# Mutating a minibinder against a bacterial FMN-binding domain-containing protein

The target sequence, from a bacterial FMN-binding domain-containing protein: MQVTITVADRRITDVAVPQYPDGNGKDQQINASALPVLTKETISAQNADIDMVSGATVTSQGYLESLQSALDQAGLA

The starting binder, an 88-residue helical minibinder: MSAESIAILQQQLKIQEKVYEDYKKNPNEEDVEALKTIFSAFVQFYVHENDDKAAKRRLKRDYKKYENDPEKQYKVMKKYVEEAEAAQ

Computed backbone of the complex, before any changes:
């Protein structure tokens, strides 16, 4: 899973998930619903300390790992 | 609630509708779990993006009440999206 953040004035202004594991149709549909929640929570929190999506633990964990990597690259920790 | 947030709720509803139609054709446990997970995502997003405390309380109650009821999960999601659209 790849997470791309957009930063202005040391703040996250947008989070995109352009690439994620392409499971079967139901996994893709779950991801399409869960990822907008995680990206909006990230923008509100400005860090990776966000609520996971209930029932989408694998998606939430993969997102958080990729998000932390993006934060590290941007120097936001 | 912003127009962007309503568009995301509408997207989640379309996804739920598609999975629910598949579930009706061939009921199975994987679809039950998918519908439940998408409903959870909808509720979590709605609560995060909406400042109307009464609407949030009603939705949280419906979430607990219908956690194992695919038909009601879909109907609840539709009701709350329509309510949000009307308040725009």
């Amino acid at each position: 899973m790849q997470v791309t953040i957009t930063v202005a004035d040391r703040r996250i202004t947008d989070v995109a998930v352009p690439q994620y594991p392409d499971g079967n149709g139901k996994d893709q549909q779950i991801n399409a619903s869960a990822l907008p929640v995680l990206t909006k929570e990230t923008i509100s929190a400005q860090n990776a300390d966000i609520d996971m999506v209930s029932g989408a633990t694998v998606t939430s964990q993969g997102y958080l790992e990729s998000l932390q990597s993006a934060l590290d690259q941007a120097g936001l920790a | 609630m912003s127009a962007e947030s309503i568009a995301i709720l509408q997207q989640q509803l379309k996804i739920q509708e598609k999975v629910y139609e598949d579930y009706k054709k061939n009921p199975n446990e994987e679809d039950v779990e998918a519908l439940k997970t998408i409903f959870s995502a909808f509720v979590q997003f709605y609560v995060h993006e909406n400042d109307d405390k009464a609407a949030k309380r009603r939705l949280k109650r419906d979430y607990k009440k219908y956690e194992n009821d695919p038909e009601k999960q879909y109907k609840v999601m539709k009701k709350y999206v329509e309510e949000a659209e009307a308040a725009q």

The site is a helical stretch of the target, from Lys26 to Ser44, together with loop residues Asn24 and Asp51 to Ala56. The binder meets it with helices 1 and 2.

Every structure and every effect on binding here is computed, not measured. Each candidate is made from, and compared with, the best design so far, called the template.

## p.Ser40Ala

Does p.Ser40Ala sacrifice binding strength? Yes, predicted strength is sacrificed. Binder Ser40, on helix 2, only grazes target Ser54, yet with alanine the binder cannot be placed reliably. So faint a contact does not explain the loss, and the starting design remains the template.

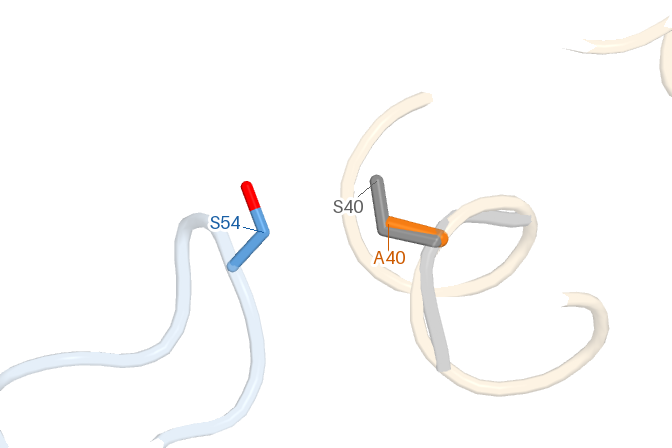
Binder p.Ser40Ala is shown with the old side chain in gray, the new one in orange and target Ser54 in blue. Here and below, any dashes link polar atoms that lie close in one sampled model; only those that persist from model to model count as bonds in the text.

## p.Glu4Phe

Does p.Glu4Phe confer improved recognition of the target? No, modelled recognition worsens greatly. Binder Glu4, on helix 1, forms a salt bridge with target Lys40. Uncharged phenylalanine cannot do so, which may be why no dependable complex emerges. Glu4 stays.

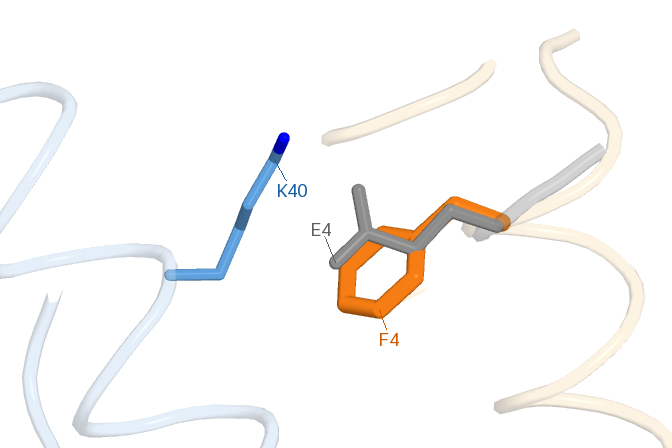
Binder p.Glu4Phe is shown with target Lys40.

## p.Gln12Arg

True or false: the p.Gln12Arg candidate binds less tightly than the template does. True, it is predicted to bind far less tightly. Binder Gln12, on helix 1, rests against target Ser33 and hydrogen-bonds to its backbone. Arginine leaves the docking uncertain, perhaps because a longer, charged side chain fits poorly so close to the target helix. Gln12 is kept.

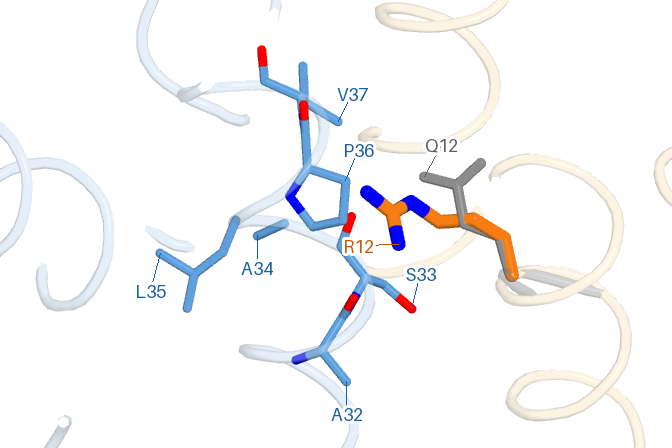
Binder p.Gln12Arg is laid onto the template's pose, with target Ala32 through Val37.

## p.Phe45Trp

Is binding impaired by p.Phe45Trp? Yes, predicted binding is severely impaired. Binder Phe45, on helix 2, lies against target Pro36, Val37 and Lys40, whose nonpolar parts suit a phenyl ring. Tryptophan is plausibly too large for this patch, and its candidate, lacking a convincing binding mode, is dropped.

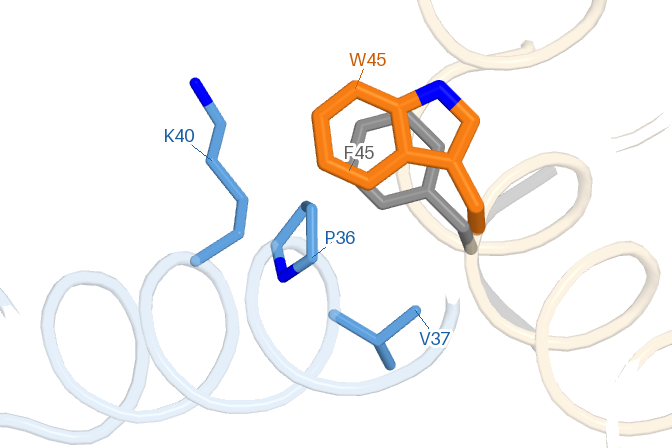
Binder p.Phe45Trp is shown with target Pro36, Val37 and Lys40.

## p.Ser40Gly

Does p.Ser40Gly sacrifice binding strength? No, computed strength is roughly preserved. Glycine gives up the light touch on target Ser54. Elsewhere, binder Ile38 gains contact with target Gln29, while binder Thr37 loses target Ala56. The serine hydroxyl therefore seems dispensable, but with no gain, the template stands.

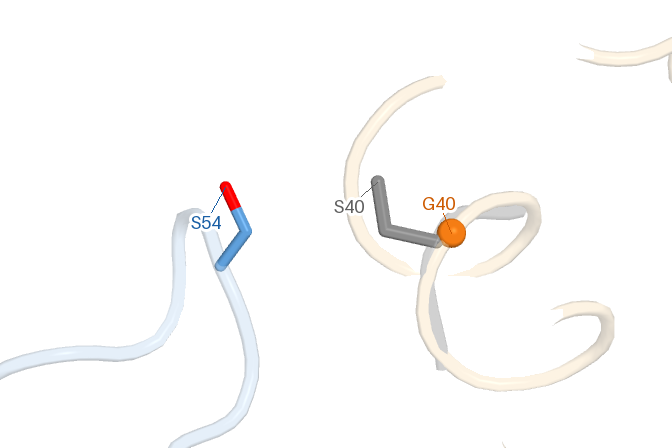
Binder p.Ser40Gly is shown with target Ser54.

## p.His48Lys

Does p.His48Lys confer improved recognition? No, predicted recognition worsens. Binder His48, on helix 2, sits against target Lys40 and Glu41 and hydrogen-bonds to target Ser44. With lysine the complex is poorly defined, possibly because a flexible, positive chain replaces a ring beside target Lys40. His48 remains.

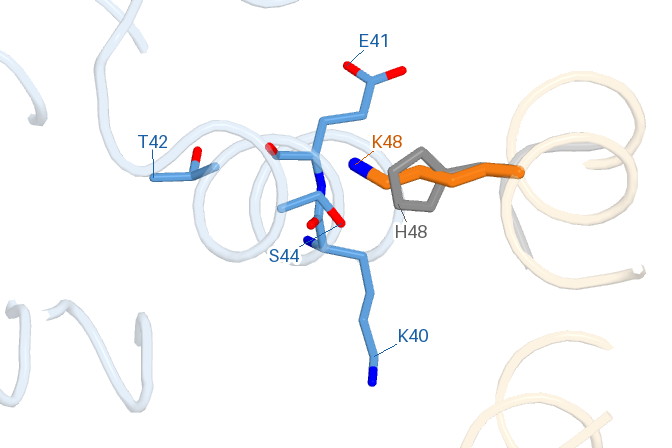
Binder p.His48Lys is laid onto the template's pose, with target Lys40, Glu41, Thr42 and Ser44.

## p.Ser40Arg

True or false: the p.Ser40Arg candidate binds less tightly than the template does. True, its modelled binding is far weaker. Where serine skims target Ser54, arginine yields no trustworthy arrangement and is discarded. It may crowd the target loop, although bulk hardly explains the loss with alanine.

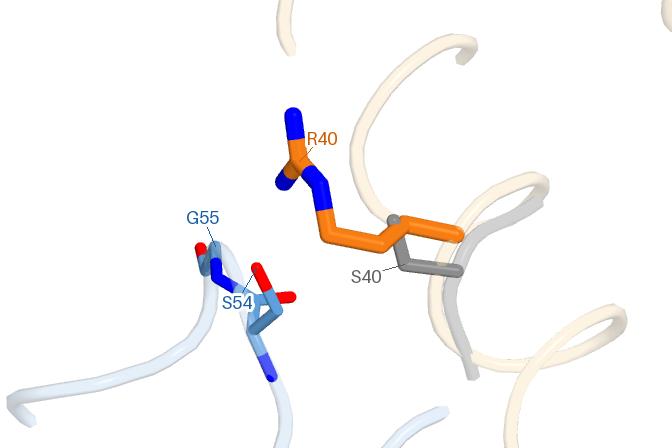
Binder p.Ser40Arg is shown with target Ser54 and Gly55.

## p.Glu4Arg and p.Tyr63Asp

Is binding impaired by p.Glu4Arg with p.Tyr63Asp? Yes, it is predicted to be greatly impaired. The first puts a positive charge where binder Glu4 pairs with target Lys40, and the second replaces a helix 3 tyrosine that brushes target Ser54. Charge repulsion is a reasonable suspect, but the docking is unreliable and the two effects cannot be separated. Neither mutation is kept.

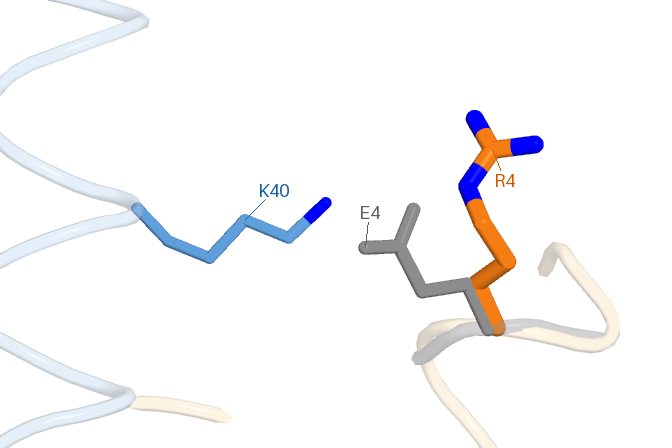
Binder p.Glu4Arg is laid onto the template's pose, with target Lys40.

## p.Ile38His and p.His48Trp

Do p.Ile38His and p.His48Trp together sacrifice binding strength? No, expected strength is about the same. On binder helix 2, His38 keeps isoleucine's contacts with target Ile30 and Ser33, adds target Gln29 and hydrogen-bonds to Ser33. Binder Trp48 leans on target Glu41 and Ser44, but lacks the Lys40 contact and the Ser44 hydrogen bond.

Binder Gln12 also loses its packing against target Ser33, and binder Val19 parts from target Lys26 and Gln29. Gains and losses may cancel, and the template is unchanged.

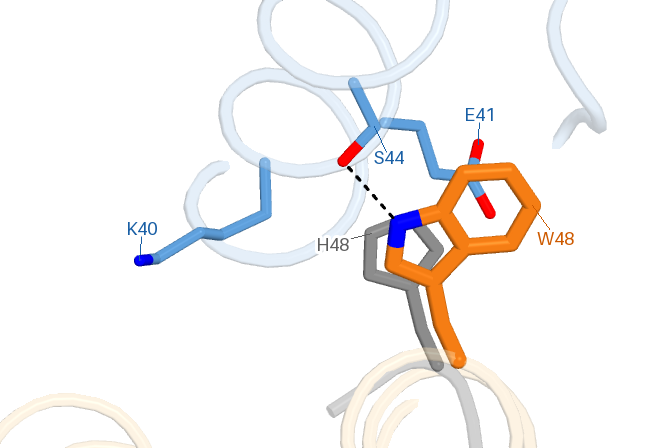
Binder p.His48Trp is shown with target Lys40, Glu41 and Ser44.

## p.Gln12Met and p.Ala41Thr

Do p.Gln12Met and p.Ala41Thr confer improved recognition? No, computed recognition worsens sharply. Binder Gln12 and Ala41 meet target Ser33 from helices 1 and 2. Methionine cannot reproduce the amide's hydrogen bond, and branched threonine needs more room than alanine. Either could explain why no credible complex appears, and both are dropped.

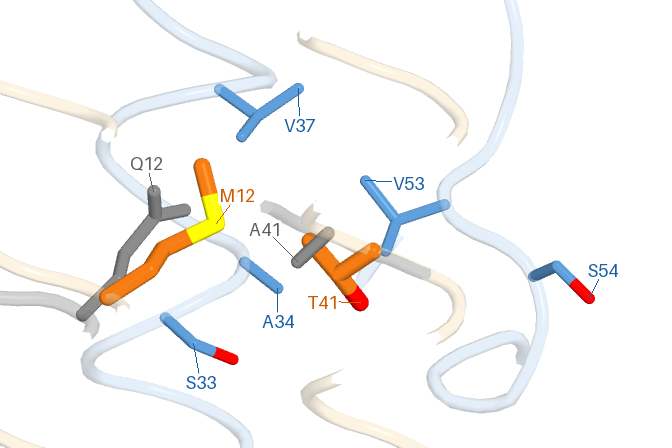
Binder p.Ala41Thr and p.Gln12Met are shown with target Ser33, Ala34, Val37, Val53 and Ser54.

## p.Gln11Asn

True or false: the p.Gln11Asn candidate binds less tightly than the template does. False; it is predicted to bind more tightly. Binder Gln11, on helix 1, hydrogen-bonds to the backbone of target Ala32, whereas the shorter asparagine makes no lasting contact. The contacts do not explain the gain. This candidate becomes the template.

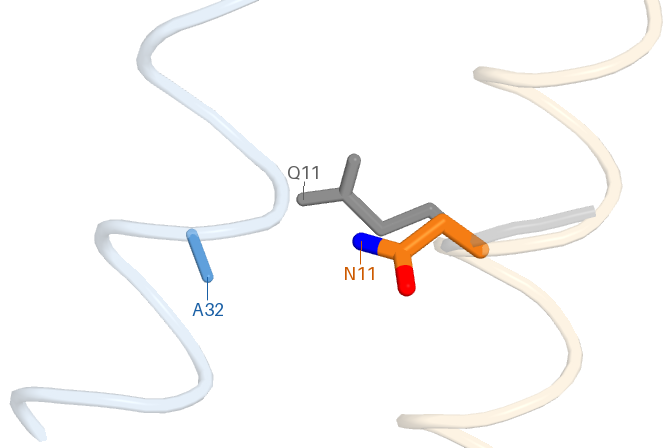
Binder p.Gln11Asn is shown with target Ala32.

## p.Ile15Val

Is binding impaired by p.Ile15Val? Yes, modelled binding is impaired. Binder Ile15, on helix 1, touches target Gln29 and Ala32, but valine reaches only Gln29. Isoleucine's extra carbon probably fills the space over the small alanine, and Ile15 is retained.

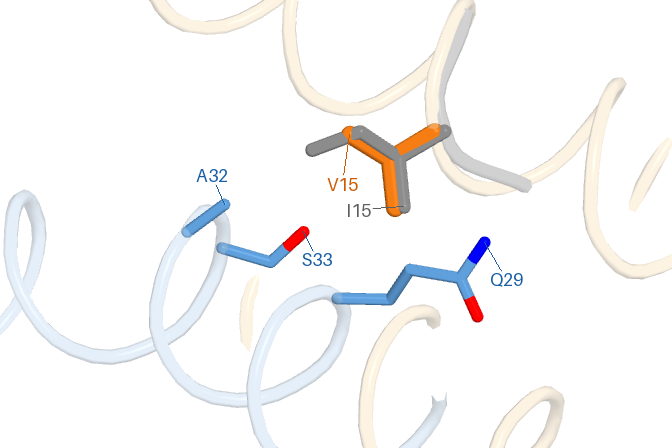
Binder p.Ile15Val is shown with target Gln29, Ala32 and Ser33.

## p.Ser40Tyr

Does p.Ser40Tyr sacrifice binding strength? Yes, much predicted strength is lost. A large ring replaces the serine beside target Ser54, and the binder's placement becomes doubtful. As with arginine, crowding could account for the size of the loss, leaving alanine's milder one unexplained. Ser40 stays.

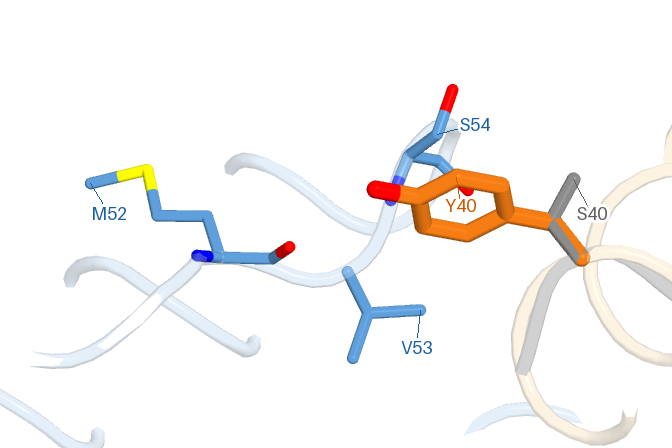
Binder p.Ser40Tyr is laid onto the template's pose, with target Met52, Val53 and Ser54.

## p.Gln16Met and p.Gln73Arg

Do p.Gln16Met and p.Gln73Arg confer improved recognition? Yes, predicted recognition improves. Binder positions 16, on helix 1, and 73, on helix 4, have no persistent target contact before or after, and binder Ile38 loses contact with target Ile30. None of this accounts for the gain, and neither mutation can be credited alone. Both join Asn11 in the template.

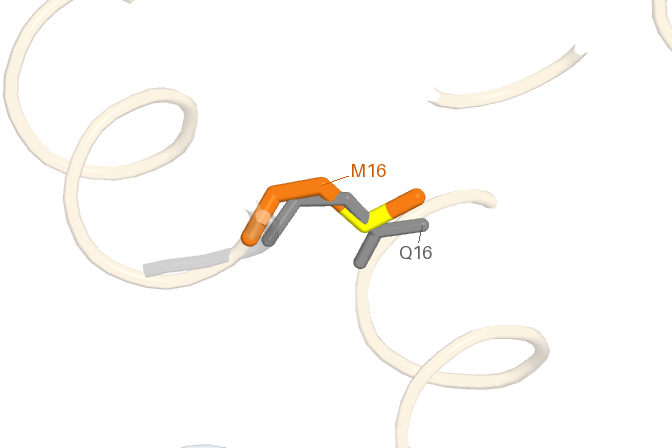
Binder p.Gln16Met is shown, with no target residue close enough to draw.

## p.Thr37Leu

True or false: the p.Thr37Leu candidate binds less tightly than the template does. True, it is expected to bind less tightly. Binder Thr37, on helix 2, nestles against target Ile30, Gly55 and Ala56, and in this template hydrogen-bonds to the Gly55 backbone. Leucine loses that bond and the Ala56 contact, suggesting that a small polar side chain better suits the loop. Thr37 is kept.

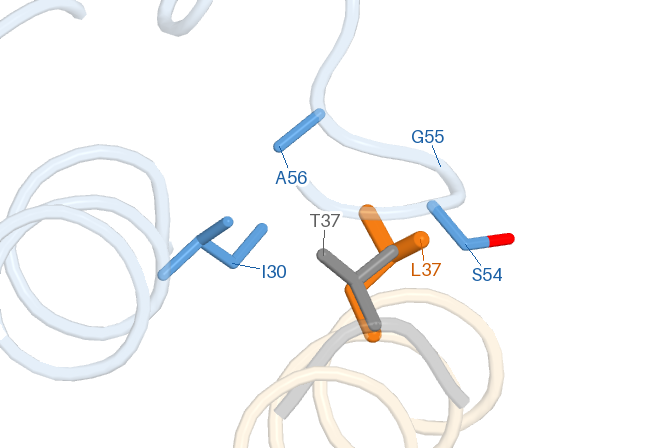
Binder p.Thr37Leu is shown with target Ile30, Ser54, Gly55 and Ala56.

## p.Lys18Ser

Is binding impaired by p.Lys18Ser? Not at all; predicted binding is enhanced. Binder Lys18, on helix 1, just reaches target Gln29, while serine has no consistent partner. The contacts offer no explanation, though removing a positive charge in the region of target Lys26 might help. The mutation is carried forward.

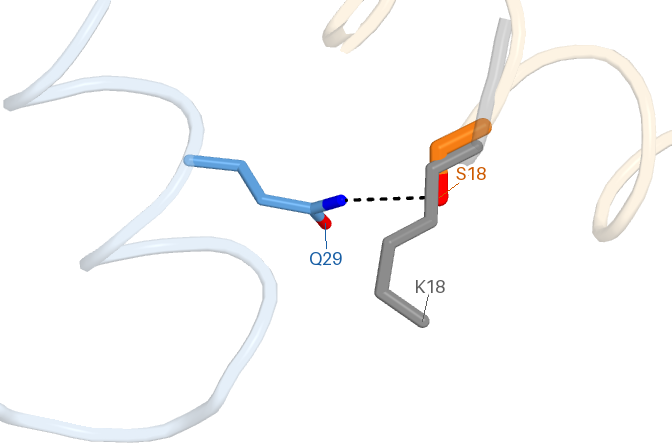
Binder p.Lys18Ser is shown with target Gln29.

## The resulting design

The best design carries p.Gln11Asn, p.Gln16Met, p.Lys18Ser and p.Gln73Arg. Its interface is modelled with confidence, and its predicted binding is far better than the starting binder's.

Its sequence: MSAESIAILQNQLKIMESVYEDYKKNPNEEDVEALKTIFSAFVQFYVHENDDKAAKRRLKRDYKKYENDPEKRYKVMKKYVEEAEAAQ

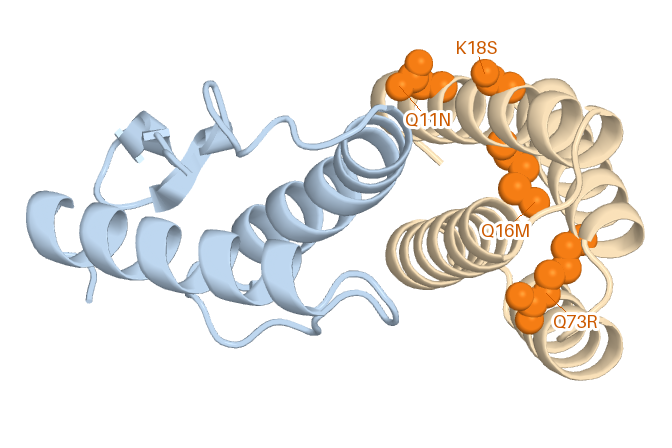
The final complex shows the target in pale blue, the binder in pale orange and the mutated side chains as orange spheres.

## What this target wants from a binder

The predictions favor acidic residues facing the target's lysines: binder Glu4 at target Lys40, and binder Asp22 and Asp31, both untested, at target Lys26. They favor well-sized hydrophobic residues along the target helix, notably binder Ile15 over target Gln29 and Ala32, and binder Phe45 over target Pro36 and Val37.

Polar side chains suit the target's exposed backbone: binder Gln12 at target Ser33, binder Thr37 beside target Gly55, and the untested binder Gln44 at target Asp51 and Met52. Binder position 48 seems to prefer a ring to lysine, though tryptophan is tested only alongside another mutation. Binder position 40 does best with serine or glycine.

In the binder, the predictions argue against losing the acid at position 4, shortening Ile15, enlarging residues 12, 37, 40 or 45, or putting alanine at 40. Every predicted gain comes from residues that end up without firm target contact, so the favored approach is to preserve the central contacts and explore positions outside them.